Designing a minibinder for an S1 motif domain-containing protein

The target is an S1 motif domain-containing protein from unclassified Bacteroidota, and the sequence used here may be just one domain of it. The site is a surface of strands and loops, where a hydrophobic patch lies beside several lysines. All structures and binding effects below are predicted by computation, and none is an experimental measurement.

Target sequence: MEIEEGSEYFFTVEKIINLAGTEYFVLLAEFDKKYLIPSINYIEYKIKTGDKIKCKVDKINCNGKVFLEPDCPIYSVGDNDVFTLQEKEERITHKTYNECMVIKAVSNKTNRGIVLITEKLQQCLQGEKWLCEIQKIKKGEMYLKPISKV

Starting binder, 64 residues: NEYDKLSKKEKRIVRYLAEELAEGRLKDQEHVFERLVQYLEDEKEVERLSDIIMEQAKELIAAQ

Here is the predicted structure of the unmutated complex.
């Protein structure tokens, strides 16, 4: 069976292993293949050995490595919630290899909110509370669109 | 030599994956880990064979 980008499949969390200082979930597909995902990205999901989880195939790279994104039990894309903006953080984007700034954000449900900074959002945002929409969830992070200040 | 001490099954796995690395079909050690967990249950063995595989691949690349 050929795994496809953008498709979803069910996996059993077979075990948790540590390899070269990184902790991984070992995910067993119904088609009898195993995959590794770093467990640190999904601490808030409270995934445990024996769980059956649905994952989206986020990407298959040019060397055939499969990147899986577990369904988020905390938020769905399109959900609204109030986030408190935190510190700014510099990141390198994979698409452009350019540095960009993000604003970290937290809610009552997660510490892993991310707001991409536009020019209009650069001033004095730390500590502000904003109603946000979940735009996408990637590597266990909630990418947010700020809607209105609360 | 760590390769010479391997079992027959282990030698087959190491040769195969080292060739995959040398030919560019595997990129890095994380990708090797993911391939090794198909065959091995013990994480200590995954790490041990992974290290041998990385060394064998370096030798194959150097011989090109």
């Amino acid at each position: 069976m050929e795994i496809e980008e953008g498709s979803e499949y069910f996996f059993t969390v077979e075990k948790i292993i540590n390899l070269a200082g990184t902790e991984y979930f070992v995910l067993l597909a119904e088609f009898d293949k195993k995959y590794l995902i770093p467990s640190i990205n999904y601490i808030e999901y409270k995934i445990k050995t024996g769980d059956k989880i649905k994952c989206k195939v986020d990407k298959i790279n040019c060397n055939g490595k499969v990147f899986l994104e577990p369904d988020c039990p905390i938020y769905s894309v399109g959900d609204n919630d109030v986030f408190t903006l935190q510190e700014k953080e510099e990141r390198i984007t994979h698409k452009t290899y350019n540095e960009c700034m993000v604003i970290k954000a937290v809610s009552n449900k997660t510490n892993r909110g991310i707001v991409l900074i536009t020019e209009k959002l650069q001033q004095c945002l730390q500590g502000e509370k904003w109603l946000c929409e979940i735009q996408k969830i990637k590597k266990g992070e909630m990418y947010l669109k700020p809607i209105s200040k609360v | 030599n760590e390769y010479d001490k391997l079992s027959k099954k282990e030698k087959r796995i190491v040769r195969y994956l080292a060739e995959e690395l040398a030919e560019g079909r595997l990129k890095d050690q994380e990708h090797v880990f993911e391939r090794l967990v198909q065959y091995l249950e013990d994480e200590k063995e995954v790490e041990r064979l992974s290290d041998i595989i990385m060394e064998q691949a370096k030798e194959l690349i150097a011989a090109q």

At the start, the binder's second helix lies across target Leu19, Ala20, Tyr24, Lys34, Tyr35, Leu36 and Lys65. Its third helix meets target Ile17, Leu19 and Ala20, while its loops reach Asn63 and Lys15. Every mutation is in the binder, and each variant is compared with the parent, meaning the best design up to that point.

1. Q: What does p.Glu47Tyr do in the third helix? A: It is strongly disfavored by the calculation. Glu47 rests against target Leu19 and hydrogen-bonds to the backbone of Ala20. The variant has no reliable pose, so its contacts are unknown, but a rigid ring may be a poor substitute for glutamate's flexible arm.

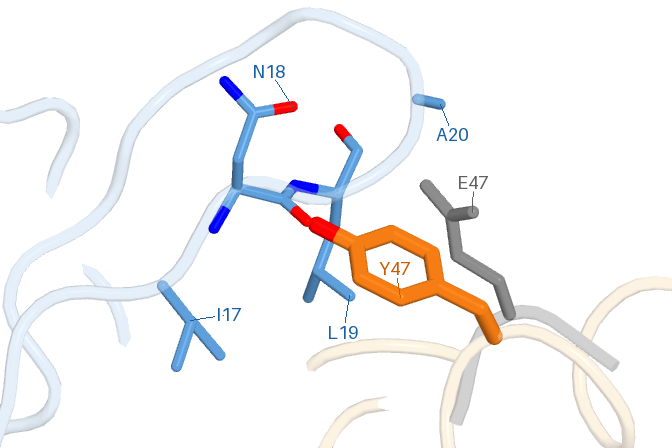
The p.Glu47Tyr variant is overlaid on the parent's pose near target Leu19 and Ala20, with the old side chain gray, the new one orange and target residues blue. The close-ups each come from a single predicted structure, whose polar contacts are dashed; some don't hold up in repeat predictions, and the text doesn't count them.

2. Q: How does p.Glu47Arg fare at the same position? A: By the model, it is far less likely to bind, and again no pose is dependable. Arginine is flexible, but it reverses the charge and cannot accept a hydrogen bond as glutamate does. Flexibility alone therefore seems insufficient beside target Ala20.

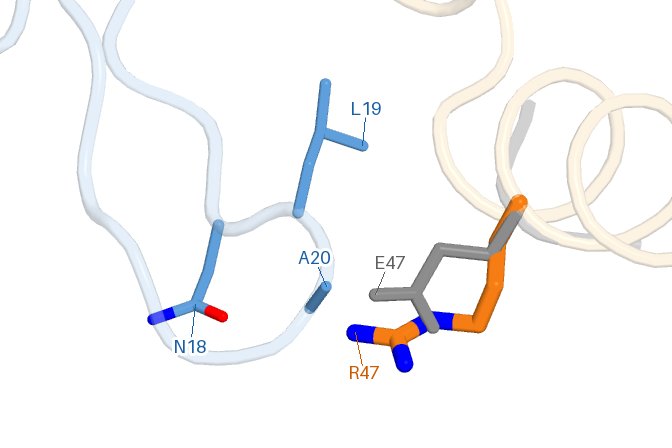
The p.Glu47Arg mutation is shown beside target Asn18, Leu19 and Ala20.

3. Q: What comes of p.Asp51Val, one helical turn further along? A: The calculation favors it, and it becomes the parent. Neither aspartate nor valine makes a lasting contact with the target, so contacts do not explain the gain. Removing a charge might act indirectly, through the binder's own structure.

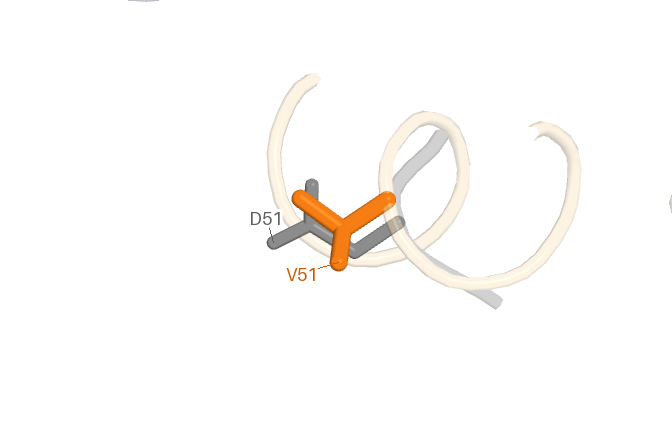
The p.Asp51Val mutation is shown with no target residue near enough to draw.

4. Q: What happens with p.Gln38Leu in the second helix? A: The model makes this variant much less likely to bind. Gln38 lies against target Lys34 and hydrogen-bonds to its backbone, whereas leucine touches Lys33 and Lys34 but cannot make that bond. Elsewhere, binder Val37 trades target Leu36 for Lys34, His31 leaves target Asn63, and Glu41 loses its salt bridge to Lys34. The polar bond may help hold the helix in register.

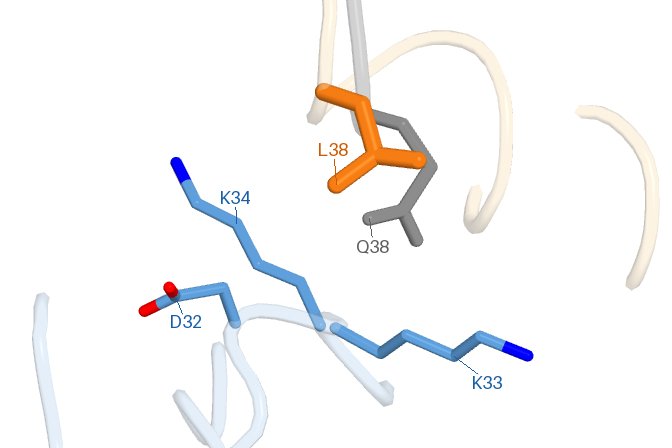
The p.Gln38Leu mutation is shown beside target Asp32, Lys33 and Lys34.

5. Q: What is the effect of p.Arg25Tyr in a binder loop? A: It is heavily disfavored by the calculation. Both side chains only graze target Asn63, so the contacts offer no explanation. Arginine may matter to the loop's own shape.

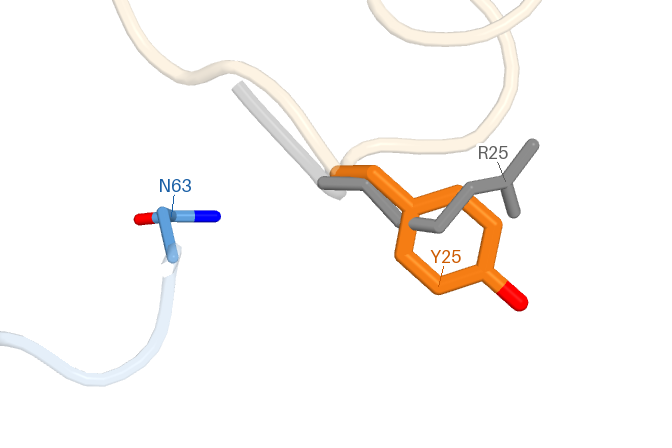
The p.Arg25Tyr mutation is shown near target Asn63.

6. Q: How does the second helix respond to p.Glu34Asp? A: The variant is less likely to bind, by the model. Glu34 nestles against target Tyr35 and Leu36, hydrogen-bonds to the Leu36 backbone and forms a salt bridge with Lys65. Aspartate, one carbon shorter, keeps only the salt bridge, which suggests that reach matters. Binder Glu30 also loses its packing with target Tyr24 and its bridge to Lys65, although His31 gains a hydrogen bond to target Asn61.

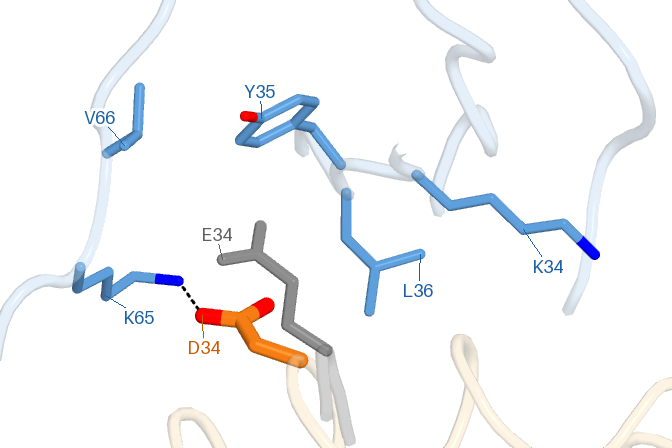
The p.Glu34Asp mutation is shown beside target Tyr35, Leu36 and Lys65.

7. Q: Where does p.Val37Gln lead? A: The calculation disfavors it by a wide margin and cannot place the binder with confidence. Val37 sits against target Leu36, a natural pairing of hydrophobic side chains. A longer, polar glutamine is probably hard to accommodate there.

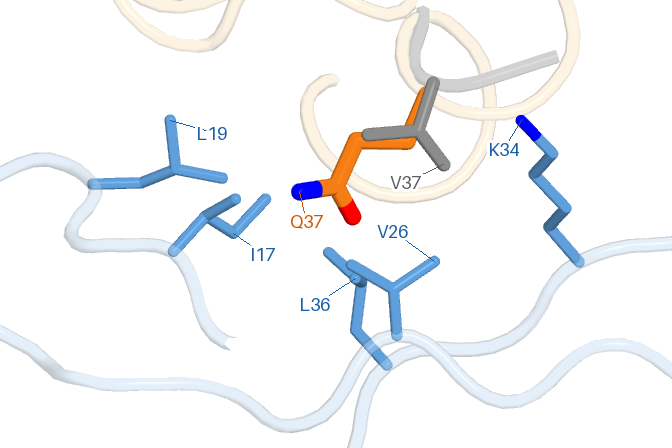
The p.Val37Gln variant is overlaid on the parent's pose near target Ile17, Leu19 and Leu36.

8. Q: What follows from exchanging rings with p.His31Phe? A: Binding becomes less likely, according to the model. His31 touches target Asn63 and Lys65, while phenylalanine touches only Lys65. Binder Gly24 also loses its backbone hydrogen bond to Asn63, and Glu43 leaves target Ile17. A nonpolar ring seems ill suited to these polar surroundings.

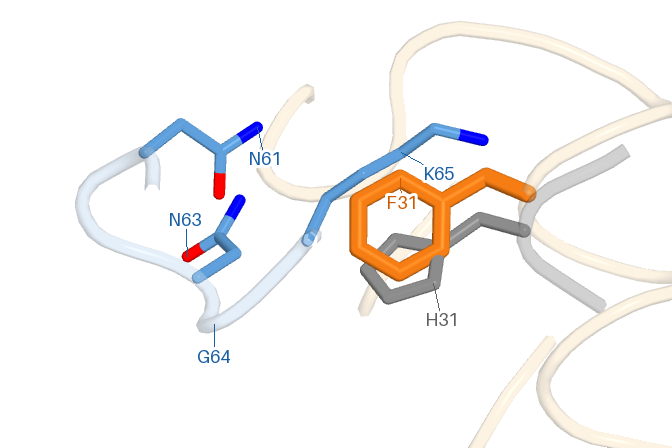
The p.His31Phe mutation is shown beside target Asn63 and Lys65.

9. Q: What does p.Glu43Asp change in the third helix? A: The calculation rates it about level with the parent, which is retained. Aspartate still touches target Ile17 but lacks glutamate's hydrogen bond to the Asn18 backbone. The bond from binder Gly24 to target Asn63 also disappears, so neither bond seems decisive here.

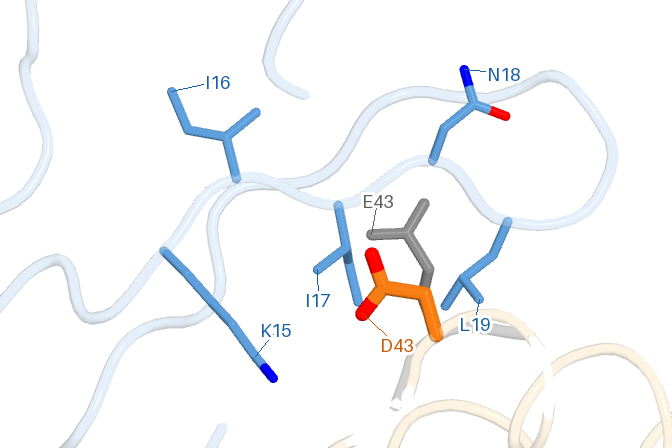
The p.Glu43Asp mutation is shown beside target Ile17 and Asn18.

10. Q: How is p.Glu47Trp judged? A: It is much less likely to bind, by the model, and yields no trustworthy pose. In this parent, Glu47 hydrogen-bonds to the backbone of target Ala20. Tryptophan, like tyrosine and arginine, is bulkier and lacks a carboxylate, so size, lost chemistry or both could be responsible.

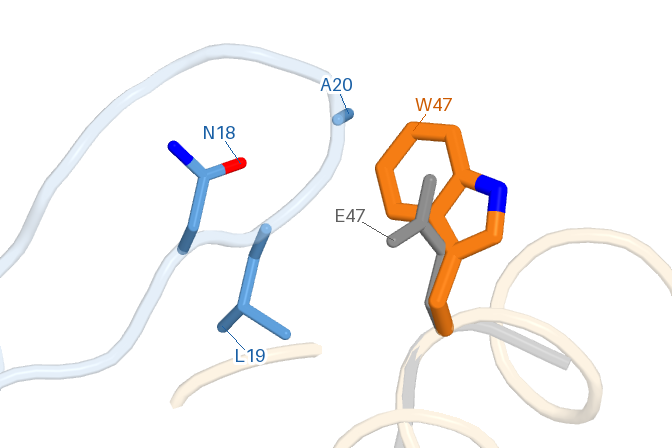
The p.Glu47Trp variant is overlaid on the parent's pose near target Leu19 and Ala20.

11. Q: What results from p.Phe33Leu in the second helix? A: This mutation is strongly disfavored by the calculation. Phe33 covers both target Leu19 and Ala20, but leucine reaches only Leu19. Hydrophobic character is apparently not enough without the breadth of the ring.

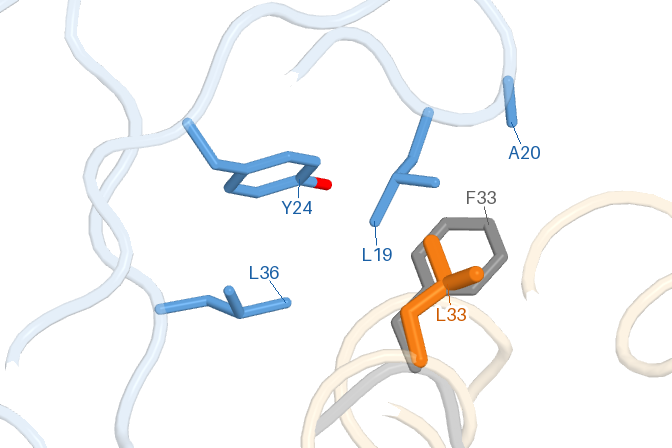
The p.Phe33Leu mutation is shown beside target Leu19, Ala20 and Tyr24.

12. Q: How does the loop take p.Arg25Ile? A: The model finds the variant far less likely to bind. Isoleucine, like arginine, merely brushes target Asn63, and binder Gly24 loses its backbone bond to that residue. Tyrosine fared similarly without that loss, so the bond is unlikely to be the whole explanation.

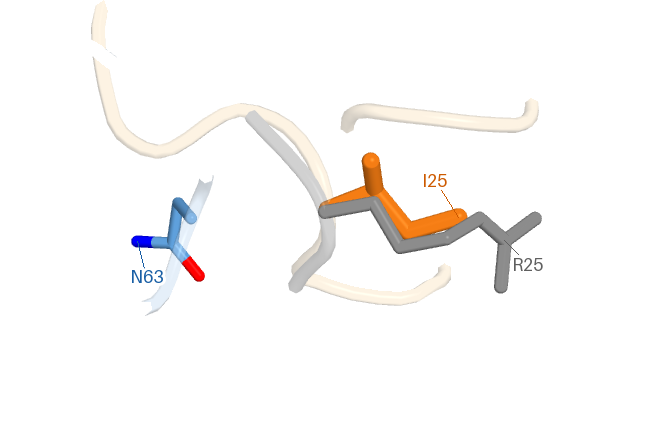
The p.Arg25Ile mutation is shown near target Asn63.

13. Q: What is the outcome of p.Glu34Tyr? A: The calculation sharply disfavors it. Tyrosine still touches target Leu36 and bonds to its backbone, but it loses Tyr35 and rests against Lys65 without a salt bridge. New hydrogen bonds, from the binder Arg25 backbone to target Asn63 and from His31 to target Asn61, do not compensate. Together with the aspartate result, this suggests that the position needs glutamate's particular length and shape.

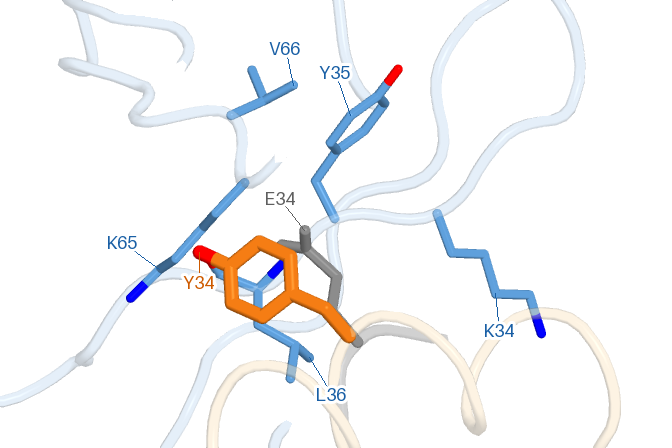
The p.Glu34Tyr mutation is shown beside target Tyr35, Leu36 and Lys65.

14. Q: What does p.Gln38Asn bring? A: It is more likely to bind, by the model, and takes over as the parent. Unlike leucine, asparagine preserves both the contact with target Lys34 and the bond to its backbone. Binder Glu30 loses its salt bridge to target Lys65. No new contact explains the gain, though a shorter amide may make the same bond with less flexibility to give up.

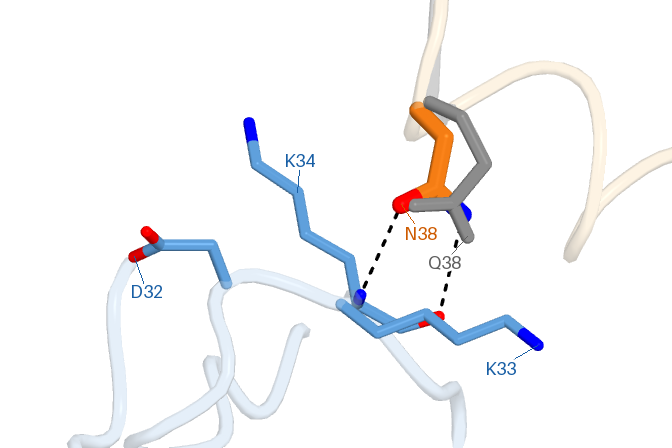
The p.Gln38Asn mutation is shown beside target Asp32, Lys33 and Lys34.

15. Q: What happens when p.Glu41Pro enters the loop before the third helix? A: It is disfavored by the calculation. Proline keeps the backbone hydrogen bond to target Lys15 and removes a negative charge close to target Glu14, but gives up salt bridges to Lys15 and Lys34. Those attractions probably outweigh the repulsion, and proline may also constrain the loop.

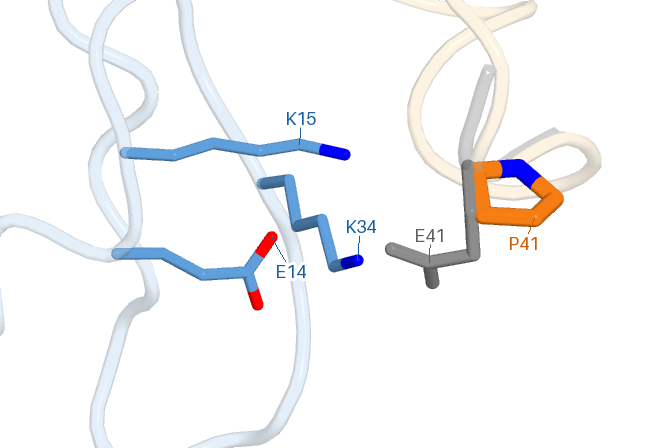
The p.Glu41Pro mutation is shown beside target Glu14, Lys15 and Lys34.

16. Q: How does p.His31Asp compare? A: Favored by the calculation, it is carried forward as the parent. His31 now touches only target Lys65, and aspartate keeps that contact while adding a salt bridge. Binder Glu34 gives up its own bridge to Lys65, and Arg25 settles against target Asn63. Given the phenylalanine result, a small acid appears to suit this lysine better than a ring does.

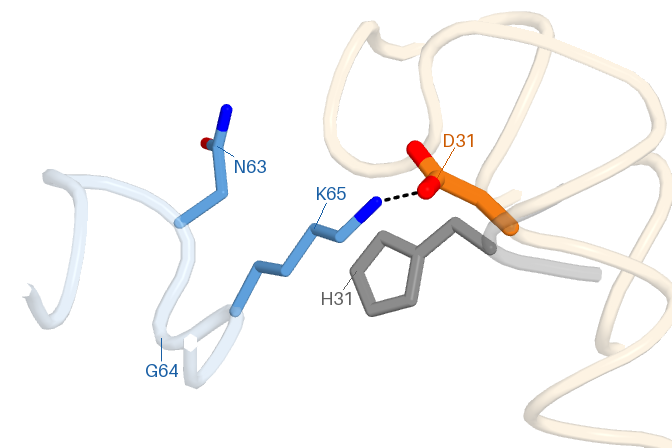
The p.His31Asp mutation is shown beside target Asn63 and Lys65.

17. Q: What is the consequence of p.Asp28Glu in a binder loop? A: By the model, it is about as likely to bind as the parent, which stays in place. Neither acid has a persistent target contact, and the charge is unchanged. Binder Glu43 gains a bond to the target Asn18 backbone while Arg25 loses its hold on target Asn63, with no evident net effect.

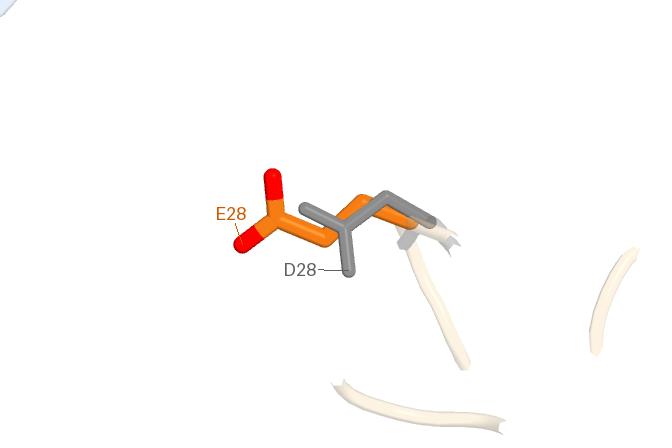
The p.Asp28Glu mutation is shown with no target residue near enough to draw.

The best design is variant 16, which carries p.His31Asp/p.Gln38Asn/p.Asp51Val. The calculation strongly favors it over the starting binder and predicts its interface with confidence.

Final sequence: NEYDKLSKKEKRIVRYLAEELAEGRLKDQEDVFERLVNYLEDEKEVERLSVIIMEQAKELIAAQ

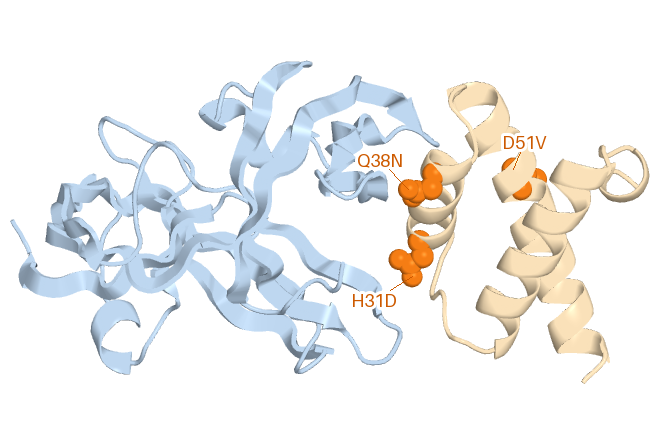
The final complex is shown with the target pale blue, the binder pale orange and the side chains that differ from the start as orange spheres.

For this target, the predictions favor a hydrophobic center. Binder Phe33 spreads a broad ring over target Leu19, Ala20 and Tyr24, while the compact Val37 meets Leu36. Binder Val46 and Glu30 add contacts with Leu19 and Tyr24, respectively, though neither was varied.

Around that center, they favor polar side chains that reach the target's backbone: binder Glu34 to Leu36, Asn38 to Lys34 and Glu47 to Ala20. They also favor acids facing the target's lysines, with binder Asp31 at Lys65 and Glu41 between Lys15 and Lys34. Binder Arg25 and Val51 are preferred for reasons the contacts leave unclear, and either acid serves at binder positions 28 and 43.

The changes to avoid, by the model, are bulky replacements for binder Glu47, a shorter or aromatic residue at 34, leucine at 33 or 38, and glutamine at 37. The same goes for phenylalanine at 31, proline at 41, and tyrosine or isoleucine at 25.